User: How does an antibody grip a surface where oily side chains lie among charged and polar ones, covering the first without leaving the others short of partners? The target is Enterobacter DNA polymerase V, possibly just one domain of it.

Target sequence: MPRSYEIRAAFVEAIQQNQEGYICIRTSDFIASLRKKNWHFTQDDANAWIKQYQPDFADKTTDGSENRYWILRNMGRVF

Starting antibody Fv: VH: QVQLVQSGAEVKKPGASVKVSCKAFGYTFTDYDIHWVRQAPGQGLEWVGWIDTESGETNYAQKFQGRVTMTRDTSISTAYMELSRLRSDDTAVYYCAREKSIIIPFDIWGQGTMVTVSS VL: DIQMTQSPSSVSASVGDRVTIACRASESVSVLLNWYQQRPGKAPQLLIYAISILQSGVPSRFSGSGSGTDFTLTINSLQPEDFATYYCQQSRTLPFTFGGGTKLEIK

This is the structural model for those sequences.
């Protein structure tokens, strides 16, 4: 099992803000951050982890790829 | 009603230990992590450590490493912080706080527990 | 550890004034910069998270701004209930660290 605080730190490092001001993350950026900490997640592993442990983020991917695009829900806006 | 209720004030001698409890109400205890933060009289806020309430994994500020132990009892929805080898500069109000999520940190705080260390 | 430097340490202002409090991080904290309000004798309360997002129930006269290392809390029409101490905090990496606080006193 991956250590939770290192994986959390990698997720945090990958967080971005898009042009519209939404807080977001790409699965590929999360994987890249994990790799810097010597964690080697597949896209499936990373997507499963986000879905399980980061329910505040909604999957808003439009291109069907496994490089999912996750946006923070309920930022005081109607989704 | 979502709240964290802490144990009562403690008066201790230097060299003793103190254990503060933090009981969660109104939410599923293991869904959210607990942090401990202290505040010396007239001073600012200082992070002490963190516990993953589901796994029991912990992380402590370096200055407390070796003197603090954080635990939880999931059957009674209670987190604990034990600080040993107390000294006078450990006198502070100790708070527990719930981390709602990575993005929304300490959204619920306990009322605080005053720990006084005096000879 | 990420050091958080907060200024000023105290400020006196009148009801209706605009007050600005600054917070600087020793390295980037991304969007994970939060503000807490602590009234005398009470636990801190979350005011703003993710730089600029107001916690539920927080009046719109409060706003947060900034990026990376430099952040600002603004109160646009100071009210008597705003008398408190304000803390910035980074939640990017453990240990989570707080600014030294800004005590807001009403003239």
């Amino acid at each position: 099992m991956p250590r939770s605080y290192e994986i959390r730190a990698a997720f945090v490092e990958a967080i971005q803000q898009n042009q519209e001001g939404y807080i977001c993350i790409r699965t590929s950026d999360f994987i890249a951050s994990l790799r810097k900490k010597n964690w080697h997640f597949t896209q499936d592993d990373a997507n499963a982890w986000i879905k399980q442990y980061q329910p505040d983020f909604a999957d808003k991917t439009t291109d069907g790829s496994e490089n999912r695009y996750w946006i923070l829900r309920n930022m005081g806006r109607v989704f | 009603q979502v709240q964290l209720v802490q144990s009562g004030a403690e008066v201790k001698k230097p060299g003793a230990s103190v254990k503060v409890s933090c009981k969660a109400f109104g939410y599923t205890f293991t869904d959210y992590d607990i942090h401990w933060v202290r505040q010396a009289p007239g001073q600012g806020l200082e992070w002490v450590g963190w516990i993953d309430t589901e796994s029991g994994e912990t992380n402590y500020a370096q200055k407390f490493q070796g003197r603090v132990t954080m635990t939880r009892d999931t059957s009674i929805s209670t987190a604990y912080m034990e600080l040993s080898r107390l000294r006078s500069d450990d006198t502070a109000v100790y708070y527990c706080a719930r981390e709602k999520s990575i993005i929304i940190p300490f959204d619920i705080w306990g009322q605080g527990t005053m720990v006084t260390v005096s000879s | 550890d990420i050091q958080m430097t907060q200024s000023p340490s105290s400020v006196s202002a009148s009801v209706g004034d605009r007050v600005t409090i600054a917070c600087r991080a020793s390295e980037s904290v991304s969007v994970l910069l939060n503000w807490y309000q602590q009234r005398p004798g009470k636990a801190p309360q979350l005011l703003i998270y993710a730089i600029s997002i107001l916690q539920s129930g927080v009046p719109s006269r409060f706003s947060g701004s900034g990026s990376g290392t430099d952040f600002t809390l603004t109160i646009n029409s100071l009210q008597p209930e705003d008398f408190a101490t304000y803390y910035c905090q980074q939640s990017r990496t453990l240990p989570f660290t707080f600014g030294g606080g800004t005590k807001l006193e009403i003239k």

Advisor: The starting design mixes both kinds of chemistry. On its heavy chain (HC), Ile102 and Ile103 meet hydrophobic target residues, Glu99 forms a salt bridge with target Arg8, and Ser101 hydrogen bonds to target Asp56. The light chain (LC) adds nonpolar contacts. Numbering is sequential along each chain. All structures and binding changes here are computed, not measured. Each variant is compared with the reference, the best design so far.

User: If you tried HC Asp31 to Gln, what would you anticipate for binding?

Advisor: A predicted improvement. In CDR-H1, aspartate has no steady partner, whereas glutamine hydrogen bonds to the backbone of target Gln52, plausibly because it is longer and can donate a hydrogen bond. Elsewhere, HC Lys100 and Ile104 engage target Asp56, and the HC Ile102 backbone bonds to target Gln54. This variant becomes the reference.

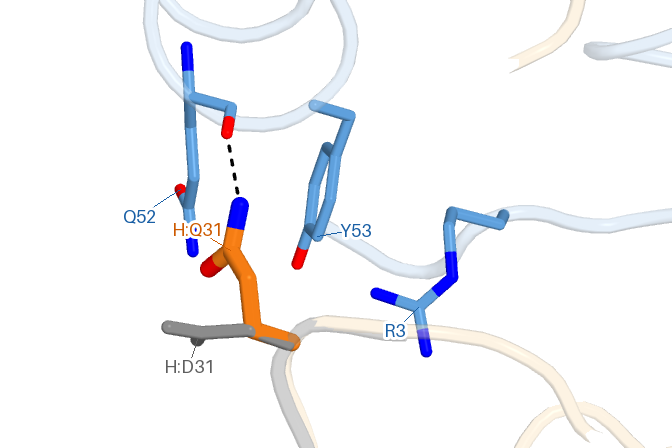
HC Asp31 to Gln near target Arg3, Gln52 and Tyr53, with the old side chain in gray overlaid on the new pose, the new one orange and the target blue. The close-ups each come from a single predicted structure, whose polar contacts are dashed; the description keeps to bonds found in a majority of the models.

User: In which direction does HC Ile103 to Val push binding?

Advisor: Nowhere, by prediction. Both side chains rest against target Phe57 and Leu72, so this CDR-H3 position apparently can spare a carbon. The reference keeps isoleucine.

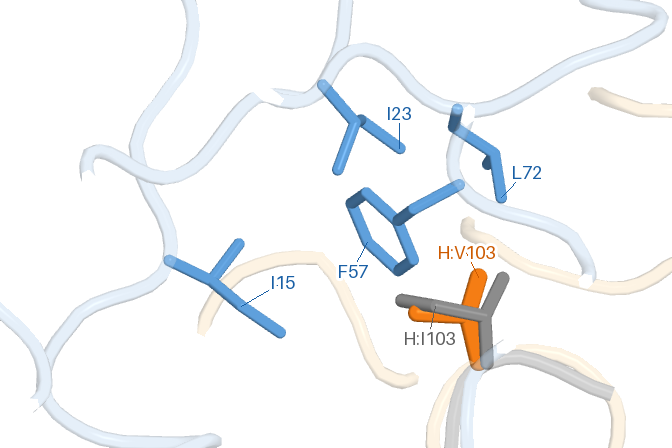
HC Ile103 to Val, with target Ile15, Ile23, Phe57 and Leu72.

User: What is the expected affinity change for LC Leu94 to Ser?

Advisor: None to speak of is expected. Leucine in CDR-L3 only grazes target Tyr5, while serine lies against it and adds a hydrogen bond through its backbone. The closer contact brings no evident benefit, and leucine stays.

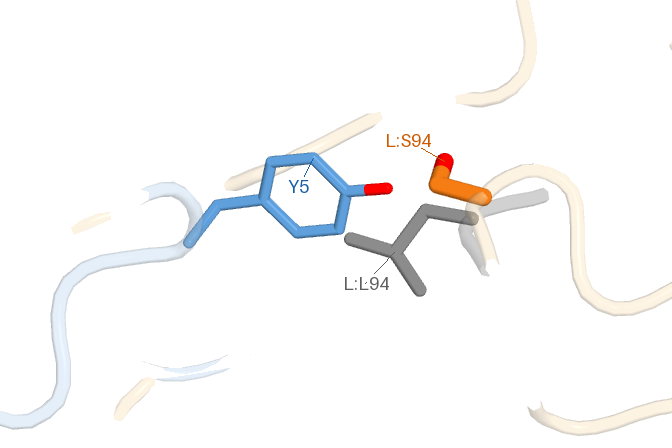
LC Leu94 to Ser beside target Tyr5.

User: What would you anticipate from HC Asp33 to Gly?

Advisor: Essentially no change in predicted binding. Neither residue holds a steady contact with the target, which may be why removing this CDR-H1 carboxylate matters little. The mutation is not kept.

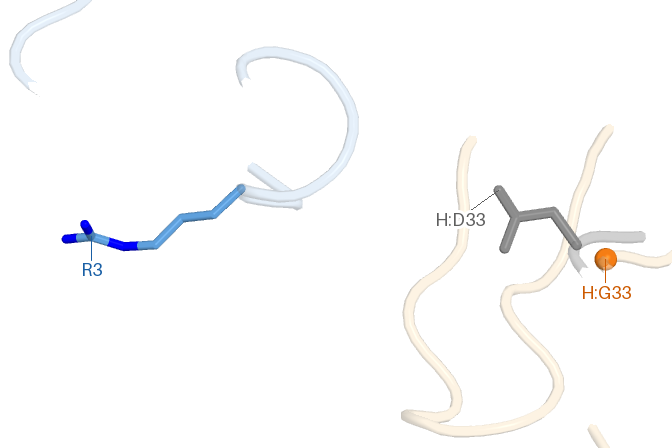
HC Asp33 to Gly, with target Arg3.

User: Which way does HC Ile103 to Met move binding?

Advisor: Upward, in the model. Methionine keeps target Phe57 and Leu72 and also reaches target Ile23, suggesting that a longer, flexible nonpolar chain fits this patch better. LC Ile53 gains contact with target Leu72 and Asn74, although HC Lys100 loses its salt bridge to target Asp56. The reference now carries HC Gln31 and Met103.

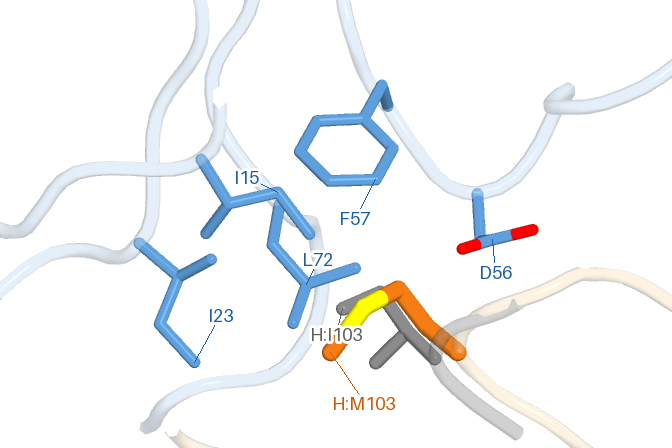
HC Ile103 to Met among target Ile15, Ile23, Asp56, Phe57 and Leu72.

User: What affinity change is expected for HC Tyr32 to Leu with LC Ser91 to Phe?

Advisor: Hardly any is predicted. HC position 32 gives up a faint touch on target Arg3. LC position 91 bonds to target Arg8 through its backbone, which either residue can do. New contacts with target Val12 and Tyr5 may offset the loss of the HC Gln31 hydrogen bond and HC Glu99 salt bridge. Neither mutation is kept.

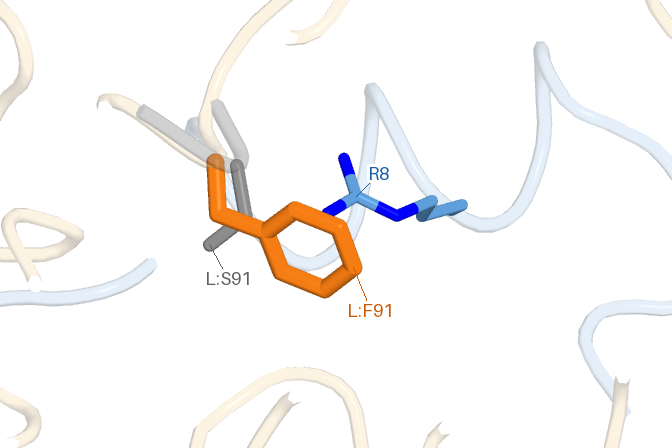
LC Ser91 to Phe beside target Arg8.

User: If you tried LC Ile53 to Leu with LC Phe96 to Met, what would happen?

Advisor: Modelled binding stays about level. In CDR-L2, leucine retains target Met75 but lets go of Leu72 and Asn74. Methionine only brushes target Arg8, which phenylalanine lies against. HC Glu57 gains hydrogen bonds to target Ser4 and the Tyr5 backbone, perhaps compensating. The reference stands.

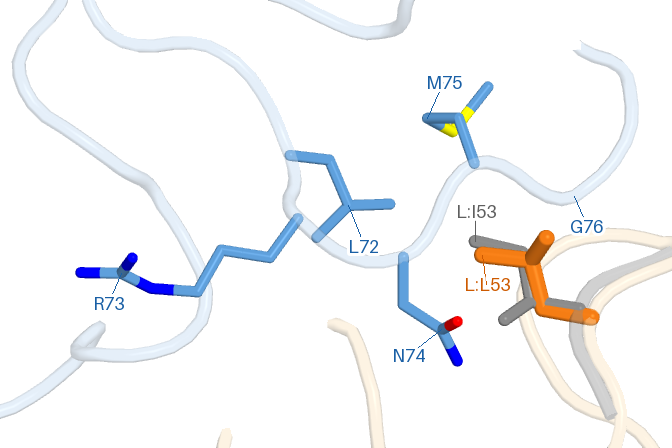
LC Ile53 to Leu, with target Leu72, Arg73, Asn74 and Met75.

User: In which direction does HC Ile102 to Met push binding?

Advisor: It is predicted to stay put. Methionine keeps this CDR-H3 position against target Arg8, Phe11 and Gln54 and adds Val12, but the backbone bond to Gln54 goes. The pose shifts, bringing HC Trp50 and Asn59 onto target Pro2 while breaking polar links from HC Gln31, Glu54 and Glu99. It looks like an even trade, and isoleucine remains.

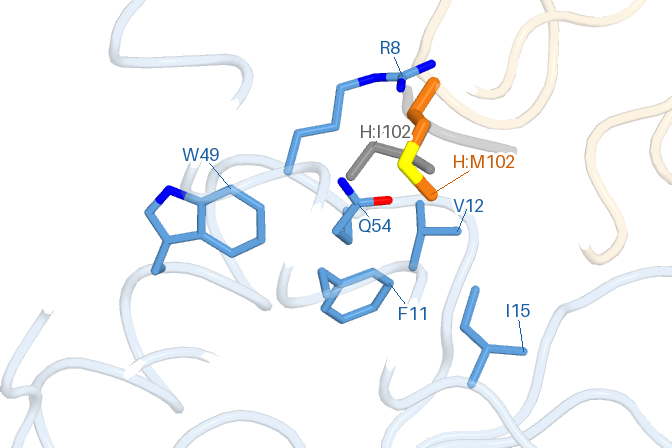
HC Ile102 to Met among target Arg8, Phe11, Val12 and Gln54.

User: What is the expected affinity change for HC Ile102 to Thr?

Advisor: Nothing appreciable is expected. Threonine stays against target Arg8 and hydrogen bonds to Gln54, but loses Phe11. HC Trp50 and Glu57 gain contacts near the target's N-terminus, while HC Gln31 and Glu54 lose hydrogen bonds. A smaller branched residue seems tolerable, but it is not adopted.

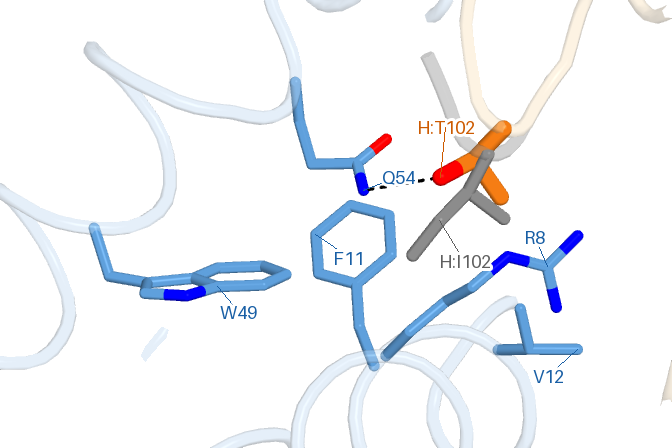
HC Ile102 to Thr, with target Arg8, Phe11, Val12 and Gln54.

User: What would you anticipate from HC Glu54 to Asp with HC Ser101 to Asn?

Advisor: A large predicted decline. Glutamate in CDR-H2 forms a salt bridge with target Arg3 and a hydrogen bond with target Tyr53, and the shorter aspartate holds neither. Asparagine, like serine, bonds to target Asp56. Lost reach is a tempting explanation, but this pair alone cannot assign the blame. Both mutations are dropped.

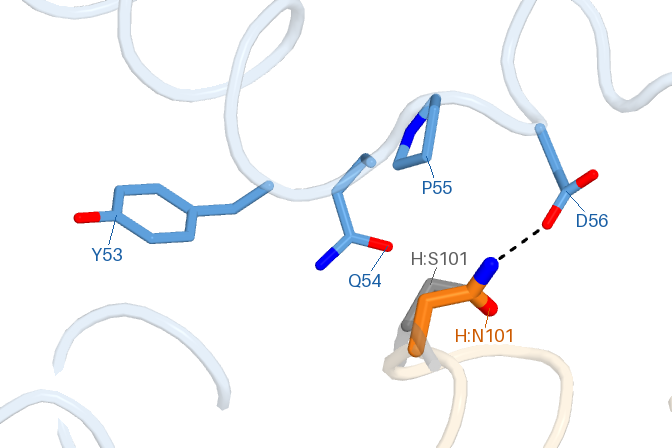
HC Ser101 to Asn, with target Tyr53, Gln54, Pro55 and Asp56.

User: Which way does HC Ser101 to Gly move binding?

Advisor: Neither way, as modelled. Glycine gives up the hydrogen bond to target Asp56 and merely skims Tyr53 and Gln54. HC Lys100 regains its salt bridge with that aspartate, possibly standing in for the missing hydroxyl. The reference is unchanged.

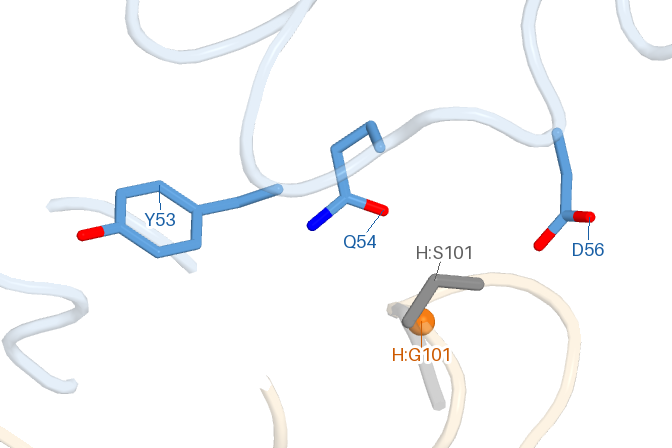
HC Ser101 to Gly near target Tyr53, Gln54 and Asp56.

User: What affinity change is expected for HC Ser101 to Asn alone?

Advisor: A large computed decrease, so this mutation could by itself account for the earlier pair's decline. The bond to target Asp56 persists and HC Ile102 gains target Val12. HC Gln31 loses its hydrogen bond, but that also happens in neutral variants, so the contacts do not explain the drop. Perhaps the longer amide fits poorly here. It is discarded.

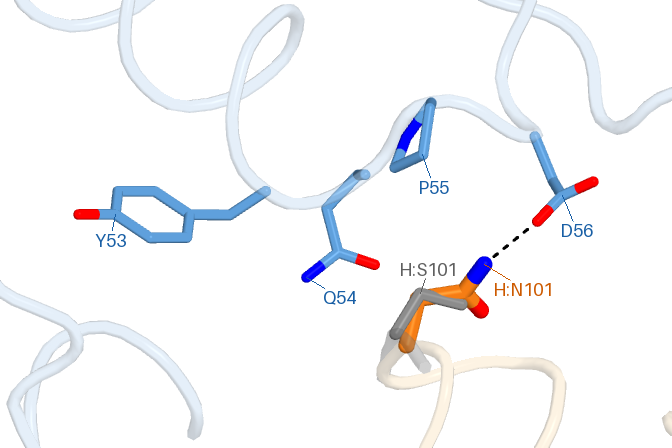
HC Ser101 to Asn beside target Tyr53, Gln54, Pro55 and Asp56.

User: If you tried HC Met103 to Lys, what would you anticipate?

Advisor: A steep decline in predicted binding. Lysine keeps target Leu72 but leaves Ile23 and Phe57, instead lying against Asp56 and bonding to the Arg73 backbone. HC Gln31, Ile102 and Ile104 also lose contacts. A charge is probably ill suited to a patch that accepts isoleucine, valine and methionine. Methionine stays.

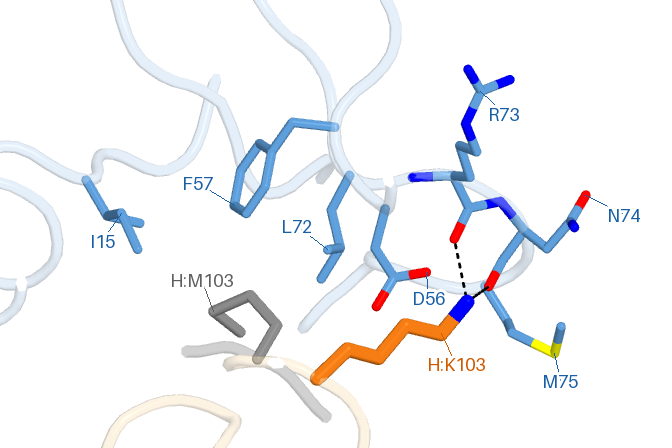
HC Met103 to Lys, with target Asp56, Phe57, Leu72 and Arg73.

User: In which direction do HC Tyr32 to Glu and HC Asn59 to Tyr together push binding?

Advisor: The prediction barely moves. HC position 32 only grazes target Arg3 with either residue. In CDR-H2, the new tyrosine settles against target Tyr5, which asparagine scarcely reaches, yet the pair shows no net gain. Neither is carried forward.

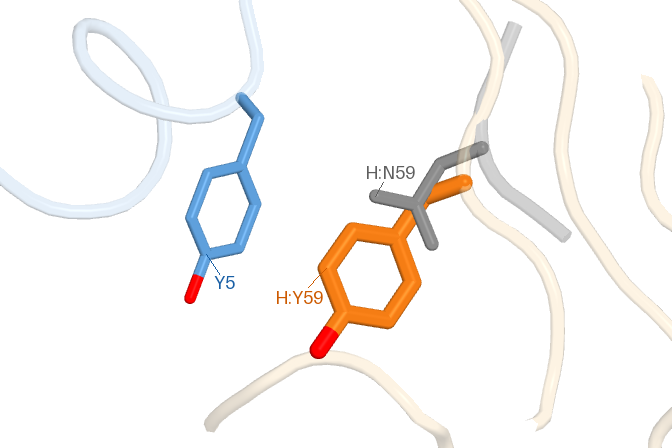
HC Asn59 to Tyr beside target Tyr5.

User: What is the expected affinity change for HC Ile102 to Ser?

Advisor: A large predicted decrease. Serine still touches target Arg8 and hydrogen bonds to Gln54, but no longer nestles against Phe11 or Gln54. The HC Gln31 bond goes and the HC Lys100 salt bridge returns. Threonine makes similar contacts without the penalty, so this position may need a minimum of bulk that threonine's extra methyl supplies. Isoleucine is retained.

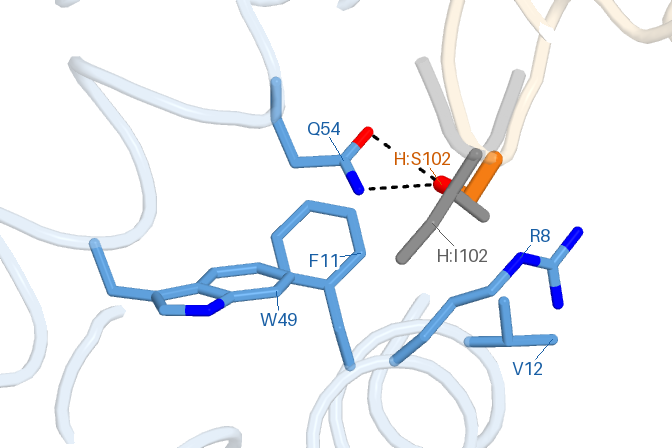
HC Ile102 to Ser among target Arg8, Phe11, Val12 and Gln54.

User: What would you anticipate from LC Phe96 to Tyr?

Advisor: A decline in modelled binding. The CDR-L3 ring still lies against target Arg8 and now hydrogen bonds to it, while HC Ile102 gains target Val12. These gains leave the result unexplained, though stripping water from a hydroxyl can cost more than its new bond repays. Phenylalanine stays.

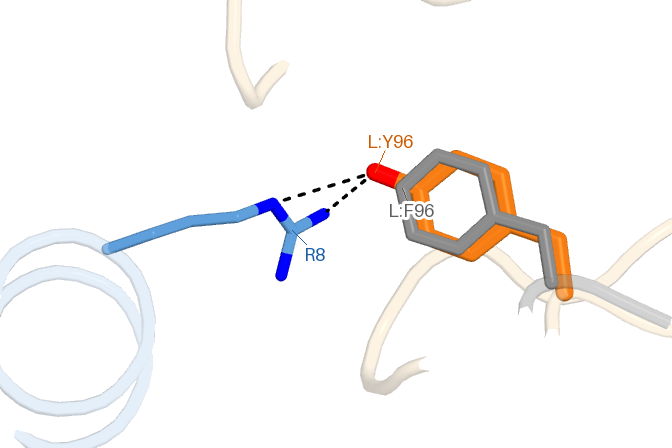
LC Phe96 to Tyr beside target Arg8.

User: Which way do HC Ser101 to Thr and LC Arg92 to Tyr together move binding?

Advisor: Upward, by prediction. Threonine preserves the hydrogen bond to target Asp56 and adds close contact with Gln54 and Asp56. In CDR-L3, tyrosine rests on target Val12, replacing arginine's backbone bond to target Arg8. Snugger packing or less positive charge near that target arginine could help, but neither mutation can be credited alone. Both join the reference.

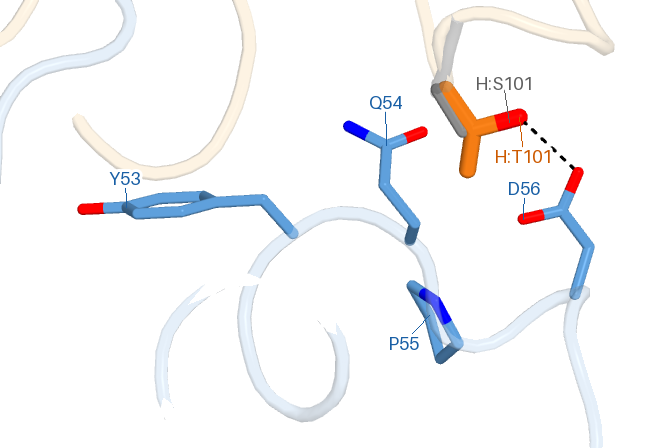
HC Ser101 to Thr, with target Tyr53, Gln54, Pro55 and Asp56.

User: Which design is best overall?

Advisor: The one combining HC Asp31 to Gln, HC Ser101 to Thr, HC Ile103 to Met and LC Arg92 to Tyr. It is predicted to bind far better than the start, with a confidently modelled interface.

Final design: VH: QVQLVQSGAEVKKPGASVKVSCKAFGYTFTQYDIHWVRQAPGQGLEWVGWIDTESGETNYAQKFQGRVTMTRDTSISTAYMELSRLRSDDTAVYYCAREKTIMIPFDIWGQGTMVTVSS VL: DIQMTQSPSSVSASVGDRVTIACRASESVSVLLNWYQQRPGKAPQLLIYAISILQSGVPSRFSGSGSGTDFTLTINSLQPEDFATYYCQQSYTLPFTFGGGTKLEIK

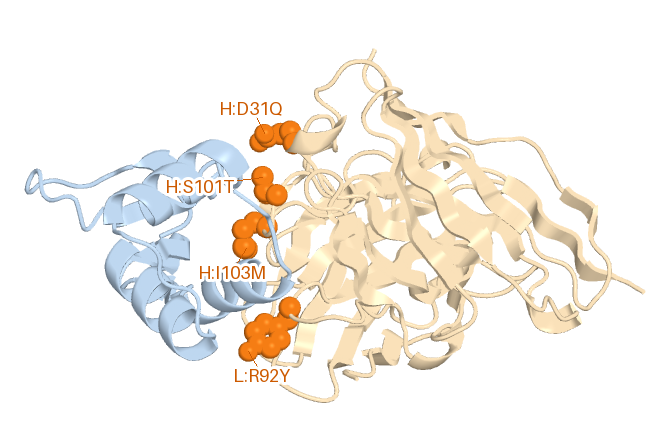
The final complex, with the target pale blue, the binder pale orange and side chains that differ from the start as orange spheres.

User: What does this target want from a binder?

Advisor: The predictions favor an interface centered on CDR-H3. HC Glu99 pairs with target Arg8, and a compact residue at HC 101, here threonine, bonds to target Asp56. HC 102 favors some bulk, with isoleucine against target Arg8, Phe11 and Gln54. HC 103 favors a nonpolar chain against target Phe57 and Leu72, methionine being the best tried.

Around that center, HC Gln31 and Glu54 offer hydrogen bonds to target Gln52 and Tyr53. Nonpolar and aromatic side chains cover other patches: LC Leu32 and Tyr92 on target Val12, LC Val31 on target Ile23, LC Ile53 on target Leu72 and Met75, and HC Trp50 and LC Leu94 on target Tyr5.

The predictions disfavor asparagine at HC 101, serine at HC 102, lysine at HC 103 and, less severely, tyrosine at LC 96. Each makes a hydrogen bond to the target, so the lesson appears to be that a side chain must first suit its surroundings in size and polarity.